The target is the molybdopterin synthase sulfur carrier subunit.

Target sequence: MVKVEFLGPIGKADMELEVSSLKELKEVLKKDQELSSWLEDCAVAVNDTIVNSLEVALRSGDRVSLLPPVCGG

Starting antibody Fv, numbered sequentially along each chain: VH: QVQLVQSGAEVKKPGASVKVSCKGSGYIFIFRAMHWVRQAPGQRLEWIGEISAFWDILRYNQKFKGRVTLTVDISASTAYMELSSLRSEDTAVYYCARLNPQALEDIIWGQGTLVTVSS VL: DVVMTQSPLSLPVTPGEPASISCRSSQSLVDSKGRSLLNWYLQKPGQSPQLLIYGASNRASGVPDRFSGSGSGTDFTLKISRVEAEDVGVYYCMQSLETPLTFGQGTKVEIK

This is the structural model for those sequences.
């Protein structure tokens, strides 16, 4: 199971998903109606490291974080 | 410092196409949607569409359906807006912008690109 | 499409006096989290739009505190407590709840 956390103002509870790649995870998240307007501006981190591509394998115990832009000044 | 720098002014004849570029710097380009907005002289701002590379999001204002194409060159951190079959009413300043529907403060506009369509 | 309607469209002001601009949307701008997805921009002559207010009432960084936004749902107001010469330009409201993103007609503020 991969743990997915949604940081900052997104306000969505953590998810646990059976996925083996970041590309697979992306397609699952794109179907979630609660996320629809947040995703286009979210960065993604795997185990606290911001990724720069979809070419990331995921294994059981990995953590993926969605990072929206910082709000407020 | 986050910046959006657009290509220079264009003069086109009716029926031609124009492709405006927008180079982003100071941030991780693939994670932020790029929006395009235009403003004809004396008119309100008008949203054209948006594109996000990482999330494969592409949305167009139906008003421009079939005439606008949004693309991204990730390696160059550059977004493009192409408008075809130009008419005189397409004369406007075209902006790229980072617009954040949810957080909304993290908003940056490009300097604008004047496109003039005249015979 | 969500229709945004501003009033007045022209607002001549005397420096030092307050100004108030109304924006109405054709439908509620409240999202599933209870936030009103309404921004205010100022476009000074010859410049790109600049953000003043986000989320109906939050002042953007660097914006003087004489600017304030209020309202929720479909009725929104931008207030300038004491207008200064540098405040001239066209003010726009914009909704971001639904695509296409849509703007009001603009309110031209100028010194009389």
């Amino acid at each position: 199971m991969v743990k997915v956390e949604f940081l900052g103002p997104i306000g969505k509870a953590d998810m646990e998903l059976e996925v083996s790649s970041l590309k697979e995870l992306k397609e699952v998240l794109k179907k979630d109606q609660e996320l629809s307007s947040w995703l286009e501006d979210c960065a993604v981190a795997v185990n606290d490291t911001i990724v720069n591509s979809l070419e990331v394998a995921l294994r059981s115990g990995d953590r993926v974080s969605l990072l929206p832009p910082v709000c407020g000044g | 410092q986050v910046q959006l720098v657009q290509s220079g002014a264009e003069v086109k004849k009716p029926g031609a196409s124009v492709k405006v570029s927008c180079k982003g710097s100071g941030y991780i380009f693939i994670f932020r949607a790029m929006h395009w907005v235009r403003q004809a002289p004396g008119q309100r701002l008008e949203w054209i569409g948006e594109i996000s590379a990482f999330w494969d999001i592409l949305r167009y204002n139906q008003k421009f359906k079939g005439r606008v194409t949004l693309t991204v060159d990730i390696s160059a951190s550059t977004a493009y807006m192409e408008l075809s079959s130009l008419r005189s009413e397409d004369t406007a300043v075209y902006y790229c912008a980072r617009l954040n529907p949810q957080a909304l403060e993290d908003i940056i506009w490009g300097q604008g690109t004047l496109v003039t369509v005249s015979s | 499409d969500v229709v945004m309607t501003q009033s007045p469209l022209s607002l001549p002001v005397t420096p030092g006096e307050p100004a108030s601009i109304s924006c109405r949307s054709s439908q509620s701008l409240v999202d599933s989290k209870g936030r009103s997805l309404l921004n205010w921009y100022l476009q000074k002559p010859g410049q790109s739009p600049q953000l003043l207010i986000y989320g109906a009432s939050n002042r953007a960084s660097g914006v003087p505190d004489r600017f304030s936004g209020s309202g929720s749902g479909t009725d929104f107001t931008l207030k300038i407590s004491r207008v200064e010469a540098e405040d001239v330009g066209v003010y726009y409201c914009m909704q971001s709840l639904e695509t296409p993103l849509t703007f009001g007609q603009g309110t031209k503020v100028e010194i009389k």

All structures and effects on binding here are a prediction model's presumably reasonable guesses, not measurements.

Q: What happens with heavy-chain E50->H in CDR-H2 and light-chain Y54->L in the framework?

A: The pair is predicted to be neutral and is not kept. Histidine replaces a like-charge encounter with target E40 by a hydrogen bond, while leucine loses tyrosine's faint contact with target C71. The better charge match brings no net gain.

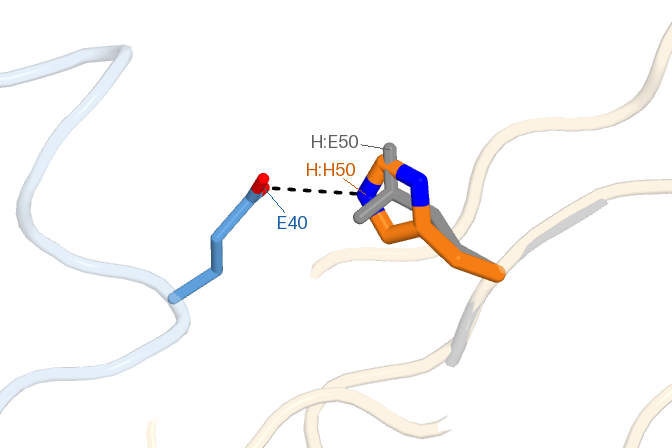
Heavy-chain E50->H beside target E40, with the old side chain gray, the new one orange and target residues blue. Each close-up shows one of several predicted models, with close polar atoms joined by dashes; only those that persist from model to model count as bonds in the text.

Q: How does heavy-chain F31->M in CDR-H1 fare?

A: It ranks lower. Phenylalanine rests against target C42, A43, V44 and V51, whereas the mutant cannot be placed reliably. This hydrophobic patch may prefer a broad, rigid ring to a flexible chain.

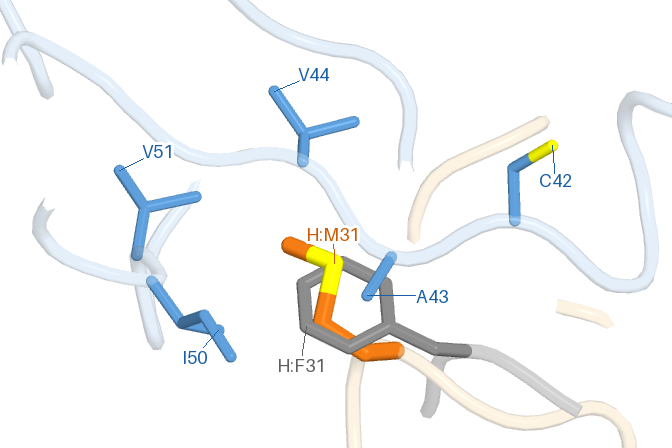
Heavy-chain F31->M with target C42, A43, V44 and V51.

Q: What about its neighbor, heavy-chain I30->S?

A: Computed binding goes down sharply. Isoleucine lies against target N52, and with serine the binding arrangement becomes uncertain. Lost nonpolar bulk may matter, though that contact hardly explains so large a drop.

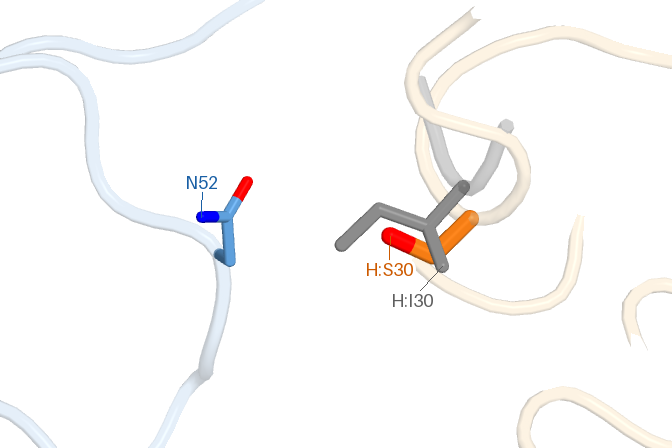
Heavy-chain I30->S beside target N52.

Q: What if heavy-chain I30->T accompanies R32->Y in the same loop?

A: Predicted binding is weaker. Threonine loses touch with target N52. Tyrosine still meets target D41 and P69 but cannot reproduce arginine's salt bridge to D41. Either loss could contribute.

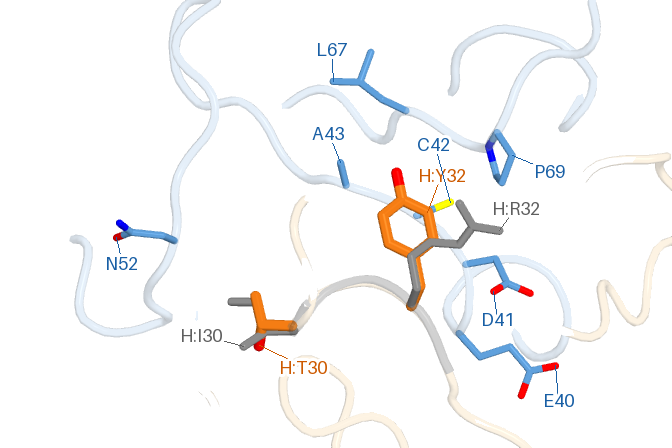
Heavy-chain I30->T and R32->Y with target D41, N52 and P69.

Q: How do heavy-chain W55->R in CDR-H2 and D106->I in CDR-H3 do together?

A: The mutant ranks far worse and has no dependable pose. Tryptophan nestles among target K26, L29, L39, E40, C42 and V44, hydrogen bonding to the backbone of L39 and C42. Arginine probably suits this partly greasy pocket poorly, although the other mutation may also disturb contact with target P69.

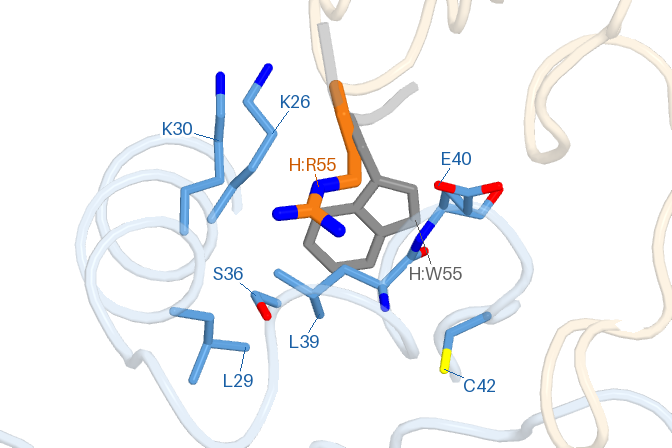
Heavy-chain W55->R laid onto the earlier design's pose, near target K26, L39 and C42.

Q: What does heavy-chain F54->K do in CDR-H2?

A: It is predicted to be strongly deleterious. Phenylalanine leans on target V44 and L54, nonpolar partners that likely offer little to a charged lysine. The mutant's own contacts are uncertain.

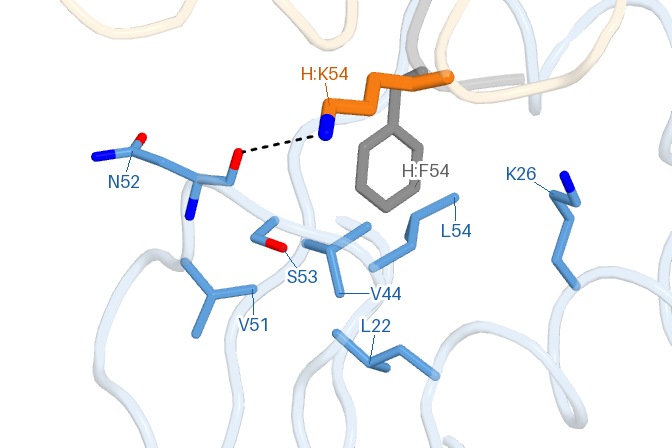
Heavy-chain F54->K with target K26, V44 and L54.

Q: And heavy-chain F31->M combined with F54->W?

A: This mutant ranks far lower. Both original rings touch the patch around target V44, and their replacement leaves no trustworthy pose. F31->M alone costs less, suggesting that the bulkier tryptophan adds a penalty.

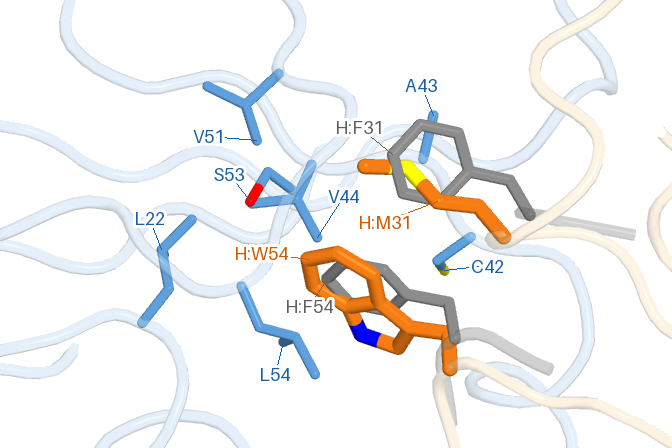
Heavy-chain F31->M and F54->W with target V44, V51 and L54.

Q: What comes of heavy-chain A33->Y in CDR-H1 plus W55->Y?

A: Predicted binding is much weaker, and the complex is poorly defined. Alanine sits close against target E40, its backbone hydrogen bonding to E40 and D41. Tyrosine might crowd that spot, incompletely fill the tryptophan pocket, or both.

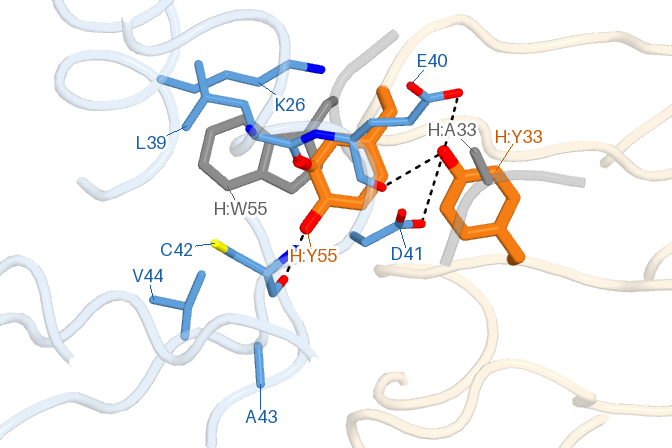
Heavy-chain A33->Y and W55->Y with target L39, E40, D41 and C42.

Q: What happens with heavy-chain Q102->H in CDR-H3 and light-chain R35->L in CDR-L1?

A: Computed binding goes up, and this becomes the working design. Histidine preserves glutamine's contacts with target S37 and W38 and adds a hydrogen bond to the S37 backbone. Leucine gives up arginine's contact with target W38, while light-chain K33 gains a hydrogen bond to the backbone of target P9. Either mutation could be responsible for the gain.

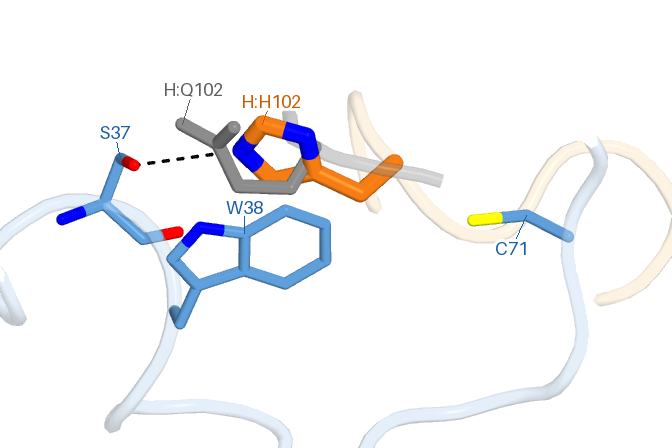
Heavy-chain Q102->H with target S37, W38 and C71.

Q: How about heavy-chain I28->Q in CDR-H1 with N100->T in CDR-H3?

A: The pair ranks below the working design. Glutamine, like isoleucine, only grazes the target, while threonine trades a faint contact with target P69 for packing against D41. Heavy-chain S52 loses a hydrogen bond to the target E40 backbone, a possible cause of the decline.

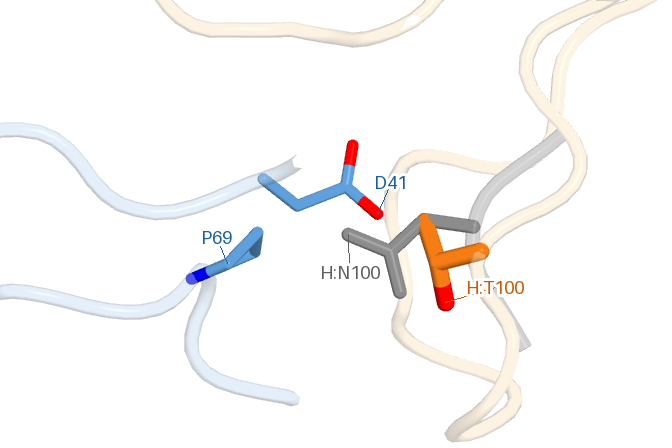
Heavy-chain N100->T with target D41 and P69.

Q: What do heavy-chain P101->R and E105->G do in CDR-H3?

A: Predicted binding is stronger, so both join the working design. Neither original residue holds a steady contact, nor does glycine, and arginine only brushes target S37, E40 and D41. Elsewhere, hydrogen bonds appear from heavy-chain R59 to target S36 and from light-chain S32 to target E34. A more positive, more flexible loop may suit this acidic surface, but the contacts do not settle it.

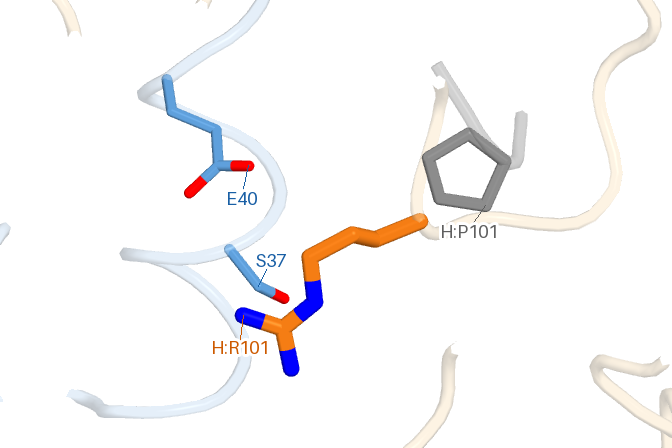
Heavy-chain P101->R with target S37 and E40.

Q: Where does heavy-chain A33->H with W55->D land?

A: It ranks far worse, with no reliable placement. Histidine may obstruct alanine's close approach to target E40. Aspartate is small and charged, probably a poor substitute for a ring lying against target L39, V44 and L66.

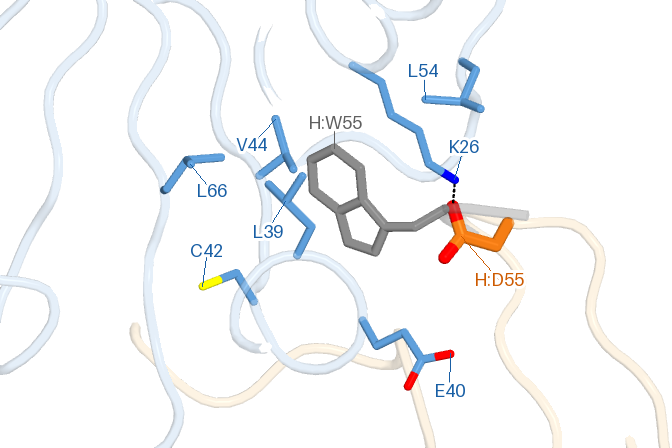
Heavy-chain W55->D with target L39, E40, V44 and L66.

Q: What follows from heavy-chain S52->N and I57->T in CDR-H2?

A: Computed binding goes down. Both original residues press against target E40; asparagine now hydrogen bonds to its backbone, while threonine scarcely reaches it. Heavy-chain A33 loses its own backbone bond and packing with E40, which may outweigh the new bond.

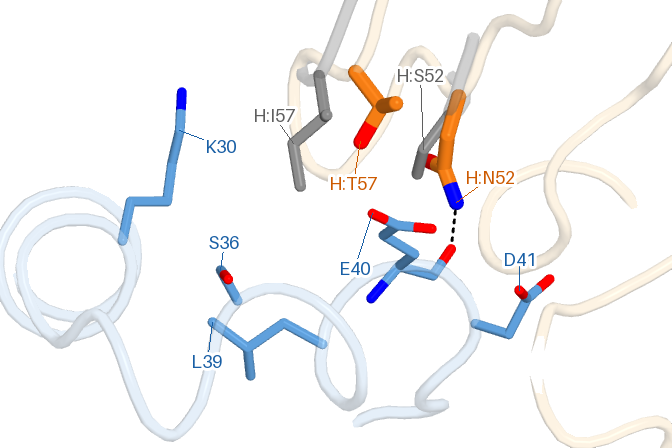
Heavy-chain S52->N and I57->T with target K30, E40 and D41.

Q: How does heavy-chain F54->Y fare?

A: It ranks higher and is carried forward. The ring stays against target V44, N52 and L54, and the residue gains hydrogen bonds to target K26 and the backbone of V51 and S53. Tyrosine seems to preserve phenylalanine's fit while adding a useful hydroxyl, a combination neither lysine nor tryptophan offers.

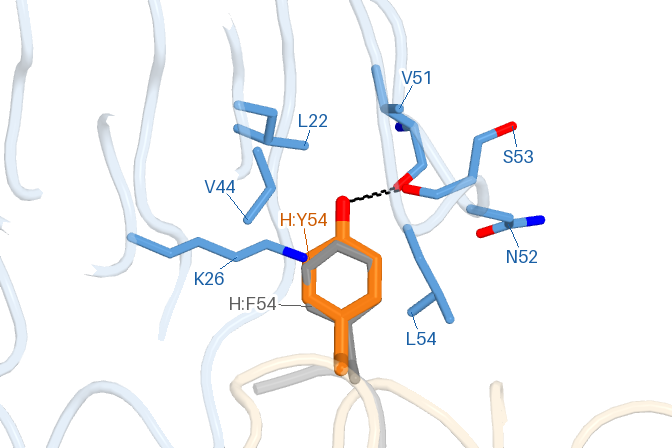
Heavy-chain F54->Y with target V44, V51, S53 and L54.

Q: What about heavy-chain W55->Y with light-chain K33->V in CDR-L1?

A: Computed binding falls steeply, and the pose becomes uncertain. Tyrosine may fail to match tryptophan's packing and bonds around target L39 and C42. Valine also removes a lysine that now hydrogen bonds to the target I10 backbone, so the blame cannot be assigned.

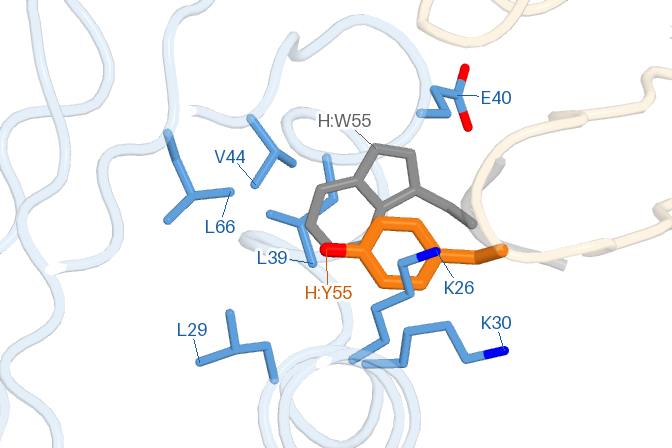
Heavy-chain W55->Y laid onto the earlier design's pose, near target L39, V44 and L66.

Q: What happens when heavy-chain Y54->H is paired with light-chain Y54->L?

A: The combination is predicted to be deleterious. Histidine touches target S53 and L54 but loses tyrosine's hydrogen bonds and its contact with target V44. In the light chain, leucine only skims target C71, where tyrosine sits snugly. Both smaller side chains may leave space unfilled.

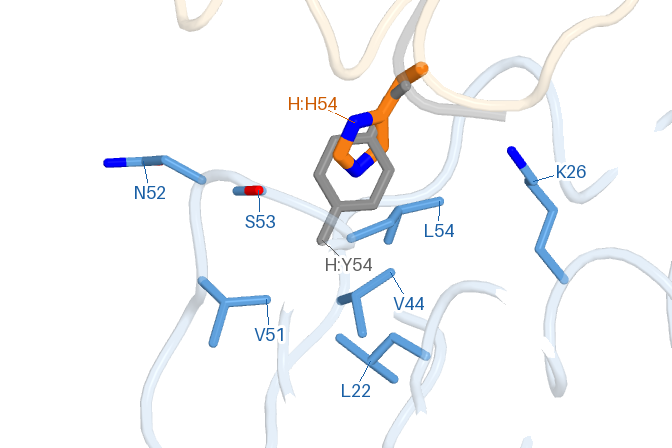
Heavy-chain Y54->H with target V44, V51, S53 and L54.

Q: What does heavy-chain F31->V do?

A: It ranks worse. Phenylalanine spans target C42, A43 and I50, but valine reaches only A43, and heavy-chain R32 loses its salt bridge to target D41. As with methionine, being hydrophobic is apparently not enough.

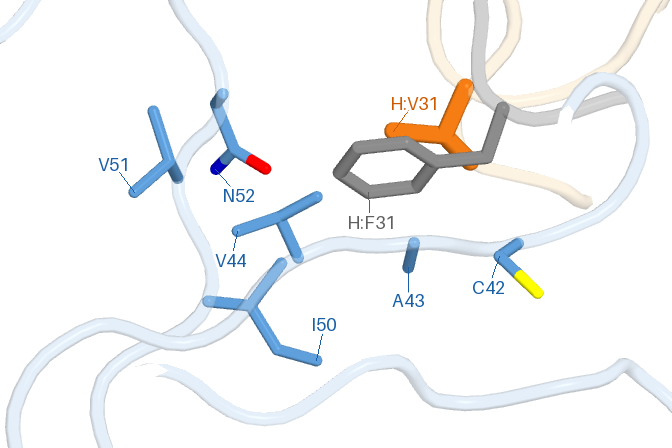
Heavy-chain F31->V with target C42, A43 and I50.

Q: And heavy-chain R32->Y on its own?

A: Predicted binding is far weaker. Tyrosine still touches target D41 but loses the salt bridge and the contact with target P69. Heavy-chain Y54 also loses its bonds to the target V51 and S53 backbone. Both mutants carrying R32->Y lack the salt bridge, suggesting that positive charge matters here.

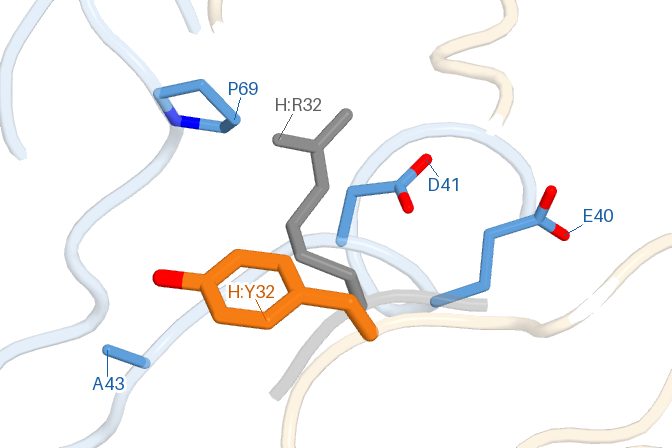
Heavy-chain R32->Y with target D41 and P69.

The best design carries heavy-chain F54->Y, P101->R, Q102->H and E105->G, plus light-chain R35->L. It ranks far above the start, with a confidently predicted interface.

Final sequence: VH: QVQLVQSGAEVKKPGASVKVSCKGSGYIFIFRAMHWVRQAPGQRLEWIGEISAYWDILRYNQKFKGRVTLTVDISASTAYMELSSLRSEDTAVYYCARLNRHALGDIIWGQGTLVTVSS VL: DVVMTQSPLSLPVTPGEPASISCRSSQSLVDSKGLSLLNWYLQKPGQSPQLLIYGASNRASGVPDRFSGSGSGTDFTLKISRVEAEDVGVYYCMQSLETPLTFGQGTKVEIK

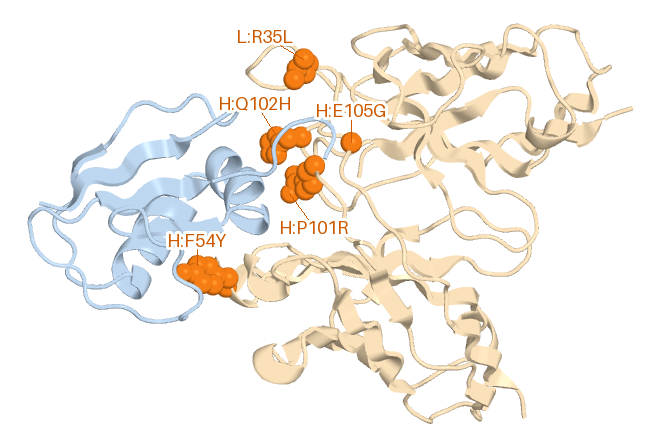
The final complex, with the target pale blue, the binder pale orange and side chains that differ from the start as orange spheres.

The predictions favor an interface built on heavy-chain aromatics: F31 over target C42, A43 and I50; Y54 against target V44 and L54, bonding to nearby backbone; and W55 in the pocket around target L39 and C42. The acidic target pair E40 and D41 is served by salt bridges from heavy-chain R59 and R32, respectively, and by a small heavy-chain A33 whose backbone comes close. In CDR-H3, the favored combination has H102 beside target S37 and W38, along with R101 and G105, though none is tested alone.

The predictions argue against shrinking heavy-chain I30, removing the ring at 31 or the charge at 32, and putting lysine at 54. Enlarging heavy-chain A33 or replacing W55 also looks costly, although that evidence comes entirely from paired mutations.